The target was an ABM domain-containing protein, with this sequence: MTISVIANIKAKSDQKETLEALLKSVIEPTLQEEGCLKYELYISENDSSRYFFLEEWRSREDLNIHLASDYIQSLFGNIQSLIESSDIVEIKKI

The starting design was an 88-residue helical minibinder: MSLEEYKEILKQVEKLLKELKKAVKKGDEKEAERIYEEMGKLQKKAGYFMYGEIIKMVGKNSAENAVDFVKVLIRKLRRKIKRLEREQ

The two are predicted to dock like this:
């Protein structure tokens, strides 16, 4: 029973490059987590300051380990002043 | 932040976790959400970001998962306090 997640993160004006660098920096360590099945960063074709993570996790426990990890906690803290909005949703295929 | 401030935050979030568990068990979504938001403010002072700051809308359908996440963050805070105690 995998958990699929979409994160929707909108940068503040003039913070796009800094946000993008920080979001990119967590891709490789996330992919090294045993419970990570997919972790891909996208930019919106219609809004160049809007980013999406498409994620899949082996289990709820593995997702929670990821979200509570030191490096993701640091990311959350570092991006607070850089983002206009964020929205993380769990999804399922229909 | 001082060691004593971290200890006070830990005491407060542990008390709120007990209240959160009760609200979740009763199915009281409004109370659970209120408690979770208050915990988020306290955890943020200690440098930890709770799941609900980002996915507030999902939290009311996954209340038991929210409890599990809070437990993980409380463990991290306990470990930080123990480390600081060794360092004085």
């Amino acid at each position: 029973m995998t958990i699929s997640v979409i994160a929707n993160i909108k940068a503040k004006s003039d913070q796009k490059e800094t946000l993008e660098a920080l979001l990119k920096s967590v891709i490789e360590p996330t992919l090294q987590e045993e419970g990570c099945l997919k972790y891909e960063l996208y930019i919106s074709e219609n809004d160049s300051s809007r980013y999406f993570f498409l994620e899949e996790w082996r289990s709820r426990e593995d997702l929670n380990i990821h979200l509570a990890s030191d490096y993701i906690q640091s990311l959350f803290g570092n991006i607070q002043s850089l983002i206009e909005s964020s929205d993380i949703v769990e999804i399922k295929k229909i | 932040m001082s060691l004593e401030e971290y200890k006070e935050i830990l005491k407060q979030v542990e008390k709120l976790l007990k209240e959160l568990k009760k609200a979740v068990k009763k199915g009281d979504e409004k109370e659970a959400e209120r408690i979770y938001e208050e915990m988020g403010k306290l955890q943020k002072k200690a440098g930890y970001f709770m799941y609900g700051e980002i996915i507030k809308m999902v939290g009311k359908n996954s209340a038991e998962n929210a409890v599990d996440f809070v437990k993980v963050l409380i463990r991290k805070l306990r470990r930080k306090i123990k480390r600081l105690e060794r360092e004085q």

The site on the target was mostly helical, running from Arg60 to Gln80, with a strand from Ser86 to Glu90 alongside. It mixed nonpolar residues, such as Leu67, Ala68, Phe76 and Ile88, with polar and charged ones, such as Glu61, Asn64, Asp70 and Gln73. All structures and binding outcomes here were computed, not measured. Every mutation was in the binder, and each candidate was built on the best design so far.

## Candidate 1

Val72Ile and Leu73Phe enlarged neighbouring hydrophobic side chains in the binder's fourth helix. The starting design could not be placed reliably on the target, so the old residues had no known partners.

The candidate ranked worse than the start. Its placement was also uncertain, leaving no contacts to explain the result.

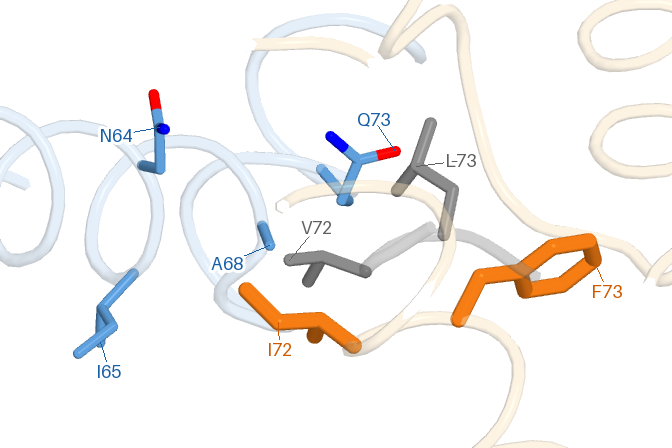
Val72Ile and Leu73Phe near target Asn64, Ile65, Ala68 and Gln73, with old side chains in gray, new ones in orange and target residues in blue. The close-ups each come from a single predicted structure, whose polar contacts are dashed; the text goes by what most predictions agree on, which may be fewer bonds.

## Candidate 2

Tyr51Arg put a positive charge in the third helix, while Asp68Glu, Phe69Gln and Lys76Glu made the fourth more polar and acidic. What the original residues touched was unknown.

Predicted binding was weaker than for the starting design. The set removed two aromatic rings and reversed a charge, but without a dependable pose, none of these changes could be singled out.

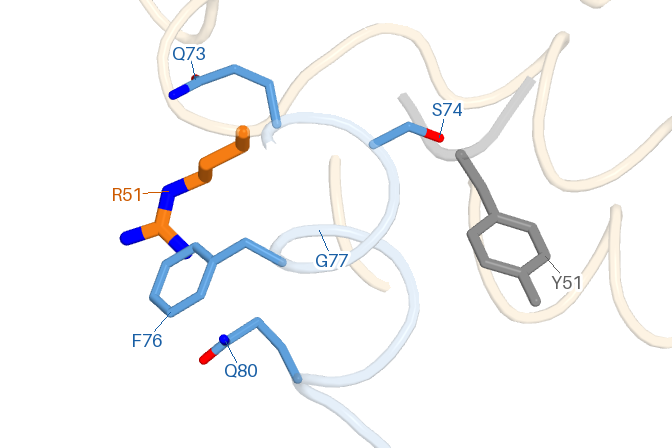
Tyr51Arg near target Gln73, Phe76, Gly77 and Gln80, with the old binder overlaid on the new pose.

## Candidate 3

Ile54Phe and Lys76Tyr introduced aromatic rings into the third and fourth helices, replacing a branched hydrophobic residue and a flexible, charged one. Neither had an established contact.

This pair came out behind the start in the prediction. Rings can bury a good deal of surface when they find a matching patch, but no credible interface emerged here.

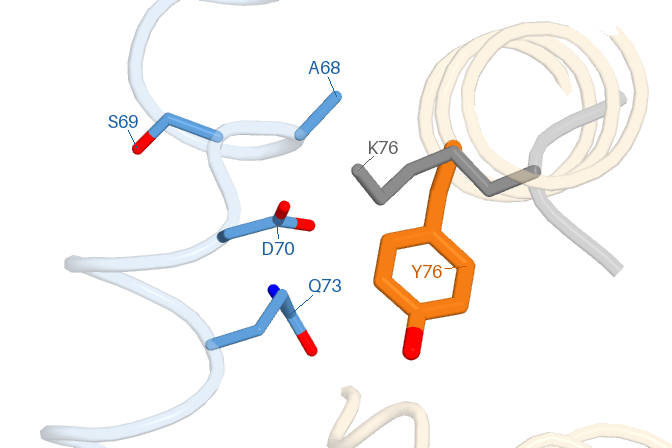
Lys76Tyr beside target Ala68, Ser69, Asp70 and Gln73.

## Candidate 4

Gly47Asn added a side chain in the loop before the third helix and was paired with Tyr51Arg. The old residues had no assignable partners.

Predicted affinity decreased, and the binding mode stayed unresolved. Replacing glycine can restrict the shapes a loop adopts, though nothing showed whether that mattered here.

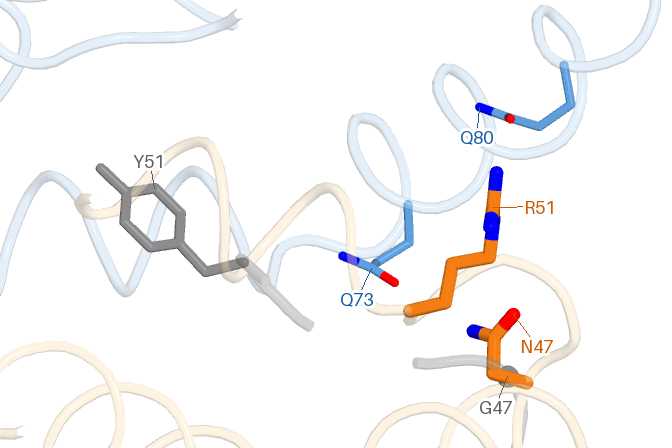
Tyr51Arg and Gly47Asn with target Gln73 and Gln80, the old binder superimposed on the new pose.

## Candidate 5

Tyr48Ile exchanged a loop aromatic for a branched side chain, and Lys76Pro put proline into the fourth helix. Contacts for both original residues were undefined.

The candidate ranked worse than the start and had no trustworthy pose. Proline lacks the backbone NH that a helix uses for hydrogen bonding, so a disturbed helix was one possible cause.

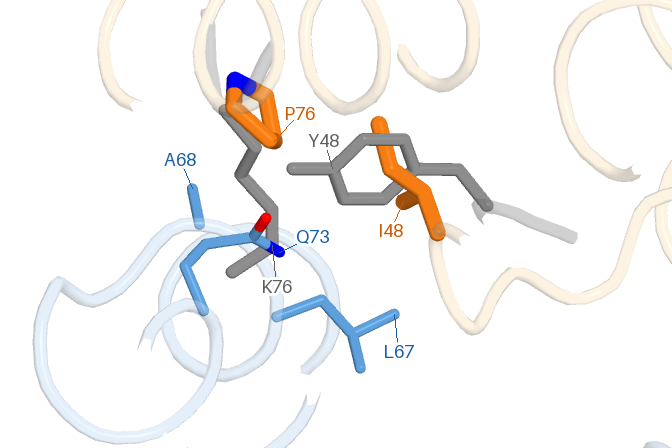
Lys76Pro and Tyr48Ile near target Leu67, Ala68 and Gln73, with the old binder aligned to the new pose.

## Candidate 6

Phe49Leu and Ile55Val trimmed hydrophobic residues in the loop and third helix, while Asn65Thr and Lys76Pro altered the fourth helix. None of the replaced residues had a known partner.

The combination was expected to reduce affinity. Proline may again have strained the helix, but the placement was too uncertain to support an explanation from contacts.

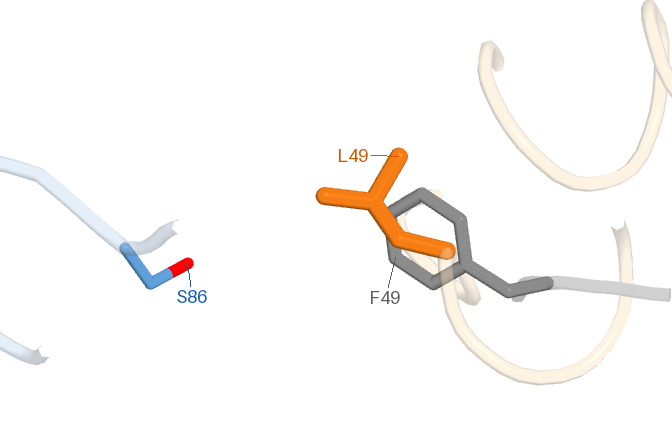
Phe49Leu with target Ser86, the old binder overlaid on the new pose.

## Candidate 7

Gly47Lys and Tyr48Phe added a charge to the loop and removed a hydroxyl from it. Asn65Met and Leu73Ala accompanied them in the fourth helix, also at positions without defined contacts.

This candidate came out behind the starting design in the prediction. It found no convincing position on the target, so the cause remained open.

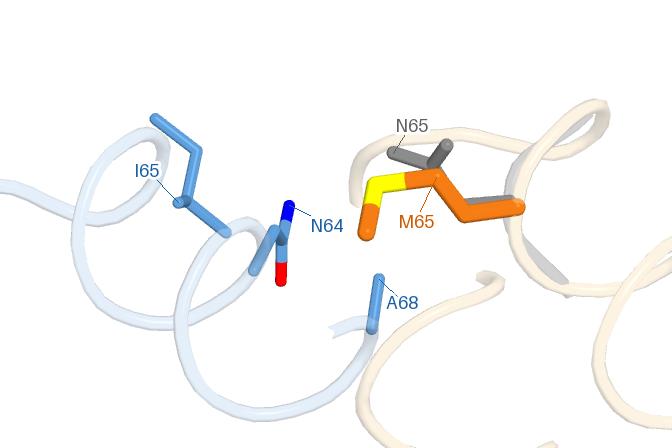
Asn65Met near target Asn64, Ile65 and Ala68, with the old binder superimposed on the new pose.

## Candidate 8

Lys44Arg kept a positive charge in the second helix, and Tyr48Ser made a loop residue small and polar. Neither old side chain could be linked to a target residue.

Predicted binding was weaker than at the start. The modelled complex was too doubtful to show why.

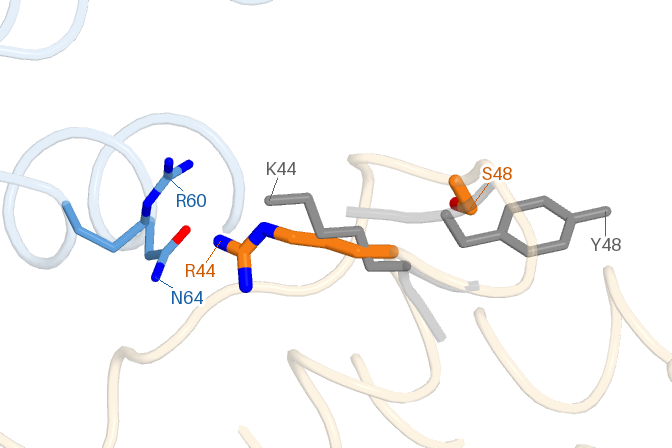
Tyr48Ser and Lys44Arg with target Arg60 and Asn64, the old binder aligned to the new pose.

## Candidate 9

Phe49Arg replaced a loop aromatic with a charged residue, and Ile54Ala cut a third-helix side chain back to a methyl group. The partners of the old residues were unknown.

Predicted affinity decreased relative to the start. Both mutations removed hydrophobic bulk, but there was no reliable interface against which to judge that loss.

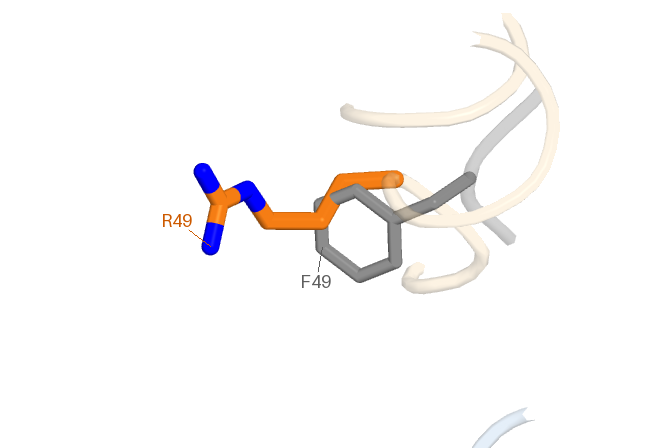
Phe49Arg with the old binder overlaid on the new pose and no target residue near enough to draw.

## Candidate 10

Tyr48Gln replaced a loop aromatic with an amide, and Ile54Thr gave the third helix a smaller branched residue bearing a hydroxyl. Neither old residue had an established contact.

The candidate ranked far better than the start and became the best design so far, carrying both mutations forward. It also had a defined pose, in which binder Thr54 hydrogen-bonded to target Gln73 and binder Gln48 just grazed the same residue.

Isoleucine, phenylalanine and alanine at binder position 54 could not have offered a side-chain hydrogen bond, so the hydroxyl plausibly helped locate the helix. The two mutations arrived together, however, and neither could take sole credit.

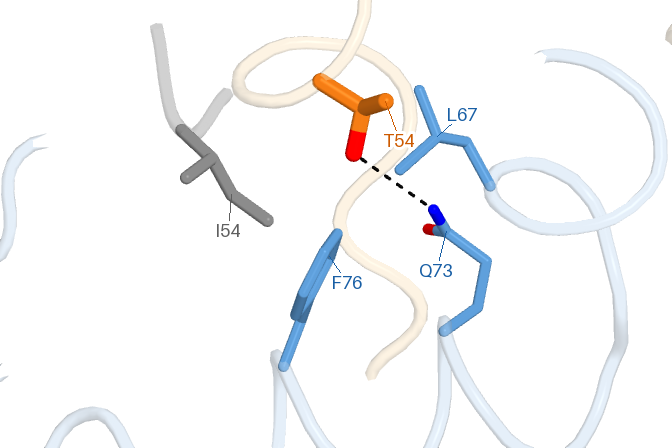
Ile54Thr among target Leu67, Gln73 and Phe76, with the old binder superimposed on the new pose.

## Candidate 11

Tyr6Arg changed a first-helix residue that had no consistent contact with the target. Phe49Pro replaced a loop residue that only brushed target Asp70 and Gln73.

Predicted affinity increased greatly over candidate 10, and both mutations were kept. Neither new residue engaged the target steadily. Instead, hydrogen bonds appeared elsewhere, from binder Asn61 to the backbone of target Ile88 and from binder Asn65 to target Arg60.

The benefit therefore seemed indirect. Proline might have stiffened the loop and helped position the following helices, although a contribution from binder Arg6 could not be excluded.

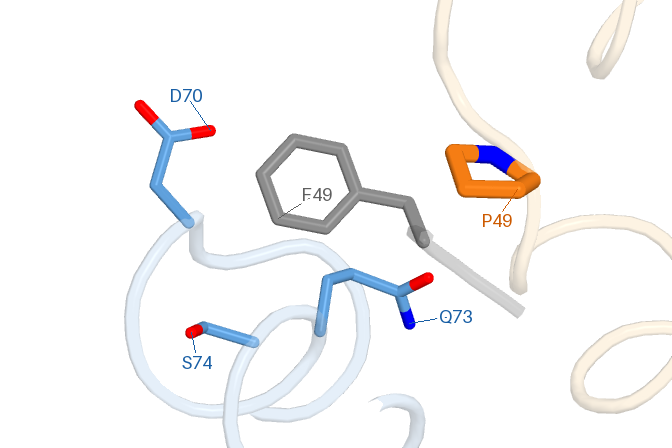
Phe49Pro near target Asp70, Gln73 and Ser74.

## Candidate 12

Val13Leu and Glu33Asp were conservative changes in the first two helices, Gln48Tyr restored the original loop residue, and Glu53Lys reversed a charge in the third helix. None of the outgoing residues touched the target consistently.

The candidate came out far behind candidate 11 in the prediction. Binder Tyr48 rested against target Gln73, but the pose shifted. Binder Met50 lost its packing with target Gly77 and Gln80, and binder Tyr51 lost its hydrogen bond to the backbone of target Ala68.

The restored ring may have pushed the third helix out of place, though the other mutations could also have contributed. A new contact has to be weighed against whatever disappears around it.

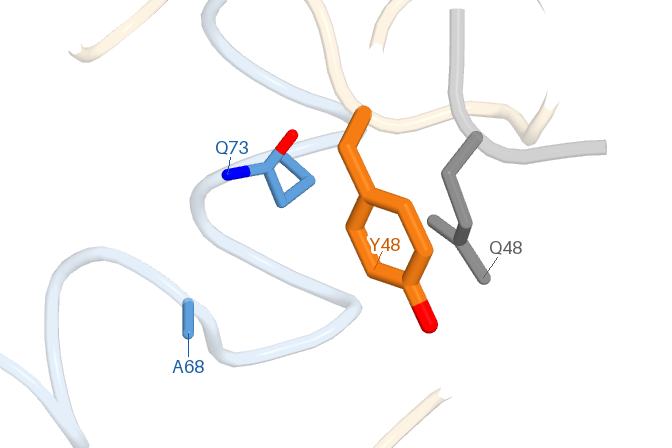
Gln48Tyr beside target Ala68 and Gln73.

## Candidate 13

Asp68Ile and Arg75Met made two charged positions in the fourth helix hydrophobic. Binder Asp68 had lain at the fringe of target Arg60 and Asn64, while binder Arg75 had formed a salt bridge with target Glu61.

Predicted binding was much weaker than for candidate 11, and the binder could no longer be placed reliably. Methionine cannot form a salt bridge, and isoleucine is a poor partner for polar side chains. Lost charge complementarity was thus a likely reason, with each mutation's share unknown.

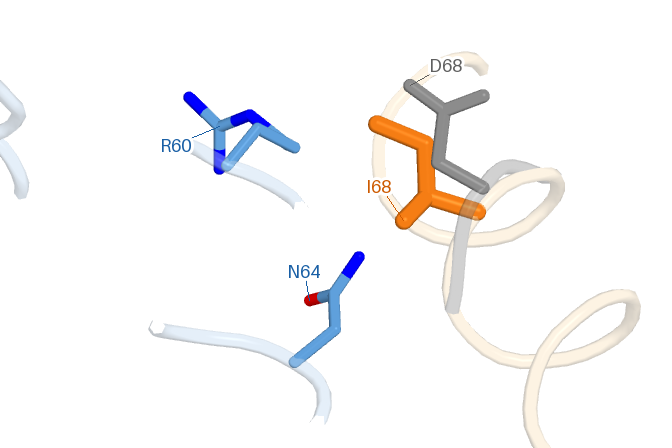
Asp68Ile near target Arg60 and Asn64, with the variant overlaid on the earlier design's pose.

## Candidate 14

Phe69Ile, Leu73Phe, Arg75Lys and Lys76Leu all fell in the fourth helix. Binder Phe69 had covered target Asn64, Leu67 and Ala68, and binder Leu73 had lightly contacted that alanine. Binder Arg75 had paired with target Glu61. Binder Lys76 had lain against target Ala68, hydrogen-bonded to its backbone and formed a salt bridge with target Asp70.

This set ranked far worse than candidate 11 and left no dependable pose. It reshaped the hydrophobic face, shortened one positive side chain and removed another, so both packing and charge pairing probably suffered.

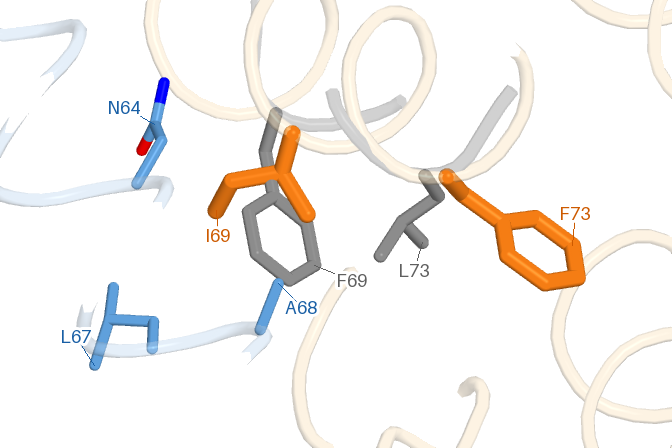
Phe69Ile and Leu73Phe with target Asn64, Leu67 and Ala68, the variant aligned to the earlier design's pose.

## Candidate 15

Val58Met and Asn65Tyr enlarged residues in the third and fourth helices. Binder Val58 had only skimmed target Leu67, whereas binder Asn65 had leaned on target Arg60 and hydrogen-bonded to it.

Predicted affinity decreased sharply from that of candidate 11. Locally, little changed: binder Tyr65 kept the same interactions with target Arg60, and binder Met58 made glancing contact with target Asn64 and Leu67.

The losses lay elsewhere. Binder Met57 left target Leu67, and binder Asn61 and Lys76 lost their hydrogen bonds to the target backbone at Ile88 and Ala68, respectively. The added bulk may have kept the helices from seating closely.

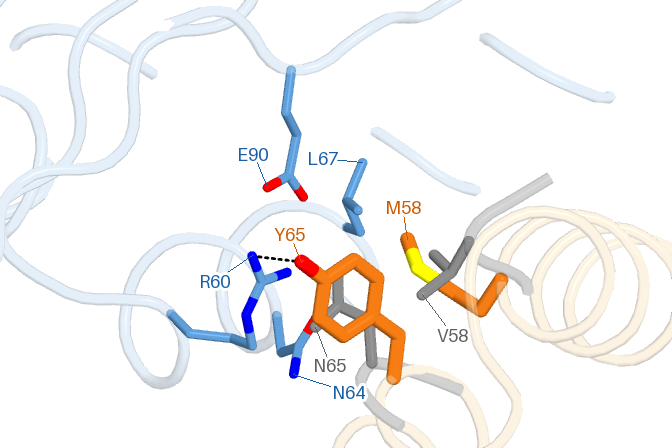
Asn65Tyr and Val58Met among target Arg60, Asn64, Leu67 and Glu90.

## Candidate 16

Thr54Val swapped a hydroxyl for a methyl group, and Lys76Arg preserved a positive charge. Binder Thr54 had hydrogen-bonded to target Gln73 and sat against target Phe76, while binder Lys76 had engaged target Ala68 and Asp70.

The pair came out behind candidate 11 in the prediction. Binder Arg76 reproduced the lysine's contacts. Binder Val54 nestled against target Leu67 and Phe76 but could not hydrogen-bond to target Gln73. The bonds from binder Asn61 to the target's Ile88 backbone and from binder Asn65 to target Arg60 also disappeared.

This fitted a useful role for the threonine hydroxyl, although the larger arginine might also have disturbed the fit.

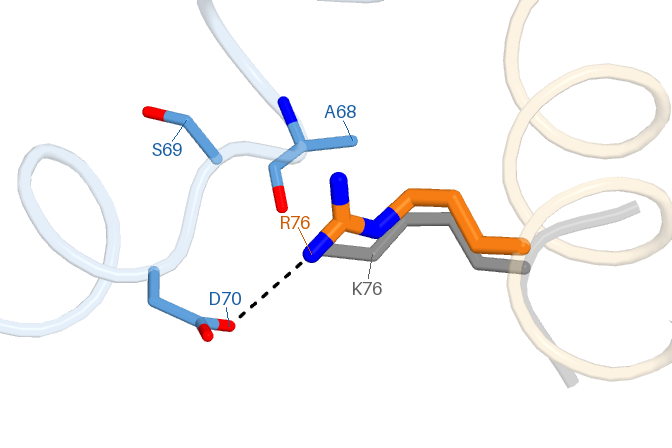
Lys76Arg beside target Ala68, Ser69 and Asp70.

## Candidate 17

Met50Gln made a third-helix residue more polar and was combined with Asn65Tyr. Binder Met50 had stretched across target Phe76, Gly77 and Gln80, and binder Asn65 had hydrogen-bonded to target Arg60.

Compared with candidate 11, predicted binding was far weaker. Binder Gln50 still reached target Phe76 and Gly77, but not Gln80. Binder Tyr65 kept the bond to target Arg60 and added packing with target Glu90, yet binder Asn61 lost its bond to the backbone of target Ile88.

Both candidates with Asn65Tyr lost that bond, suggesting that the ring interfered with the approach to the target strand. Glutamine may also have suited the nonpolar patch less well than methionine.

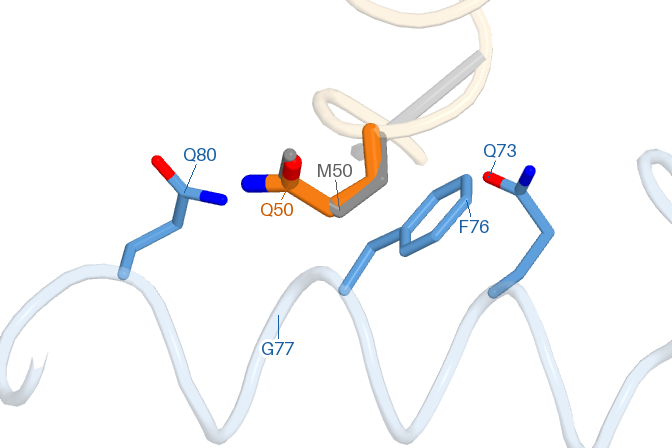
Met50Gln near target Gln73, Phe76, Gly77 and Gln80.

## Candidate 18

Gln43Phe in the second helix came with Tyr51Phe, Glu53Trp and Gly59Ala in the third. Of the old residues, only binder Tyr51 had steady contacts. It had rested on target Ala68 and Gln73, hydrogen-bonding to the alanine's backbone and, through its own backbone, to the glutamine.

These mutations were expected to enhance affinity over candidate 11, and all were kept. Binder Phe51 retained the interactions with target Gln73 while giving up those with target Ala68. Binder Trp53 settled against target Phe76, which binder Met57 now reached as well.

Fuller burial of that target ring plausibly outweighed the lost hydrogen bond. Binder Phe43 and Ala59 made no lasting target contact, though alanine may have steadied its helix. No mutation was tested alone.

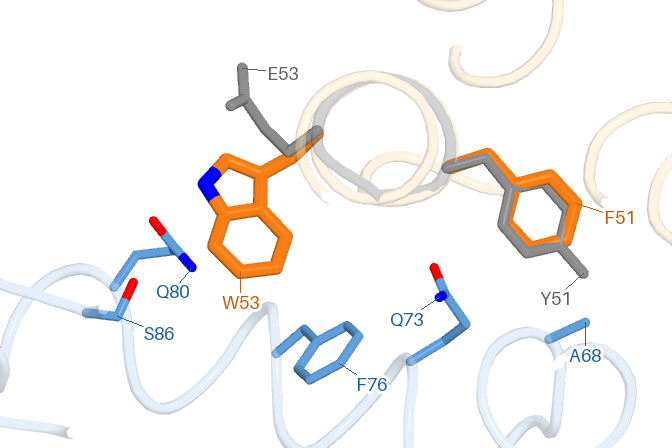
Tyr51Phe and Glu53Trp with target Ala68, Gln73, Phe76, Gln80 and Ser86.

## The final design

Candidate 18 was the best overall, ranking far better than the start and having a confidently predicted interface. It carried Tyr6Arg, Gln43Phe, Tyr48Gln, Phe49Pro, Tyr51Phe, Glu53Trp, Ile54Thr and Gly59Ala.

Its sequence was: MSLEERKEILKQVEKLLKELKKAVKKGDEKEAERIYEEMGKLFKKAGQPMFGWTIKMVAKNSAENAVDFVKVLIRKLRRKIKRLEREQ

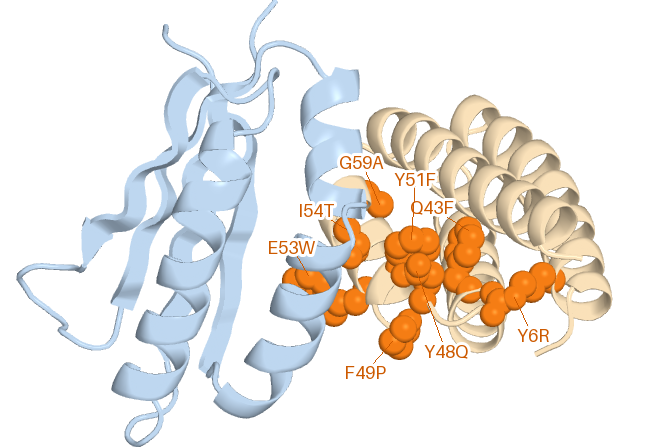
The whole final complex, with the target in pale blue, the binder in pale orange and side chains that differ from the start as orange spheres.

## What the predictions favored

The binder's third and fourth helices carried the modelled interface. Because mutations always came in groups, the preferences at individual positions remained inferences.

On the third helix, the predictions favored hydrophobic side chains around target Phe76, supplied by binder Met50, Trp53 and Met57. Beside them, a small hydroxyl-bearing residue, binder Thr54, hydrogen-bonded to target Gln73, as did the backbone of binder Phe51. Binder Asn61 provided a polar link to the target strand, bonding to the backbone of Ile88 and Glu90.

On the fourth helix, they favored a compact binder Asn65 against target Arg60, and nonpolar binder Phe69, Val72 and Leu73 over the patch formed by target Asn64, Leu67 and Ala68. Positive side chains completed that face, with binder Arg75 pairing with target Glu61 and binder Lys76 with target Asp70. In the binder's loop, Gln48 and Pro49 each accompanied a large predicted gain despite little direct contact.

The changes to avoid, as far as the predictions went, were those that removed the salt bridges, put proline inside the fourth helix, placed tyrosine at binder position 48 or 65, made position 50 polar or took the hydroxyl from position 54. Added bulk was favored around target Phe76, but fared poorly where it came at the cost of the binder's hold on the target strand.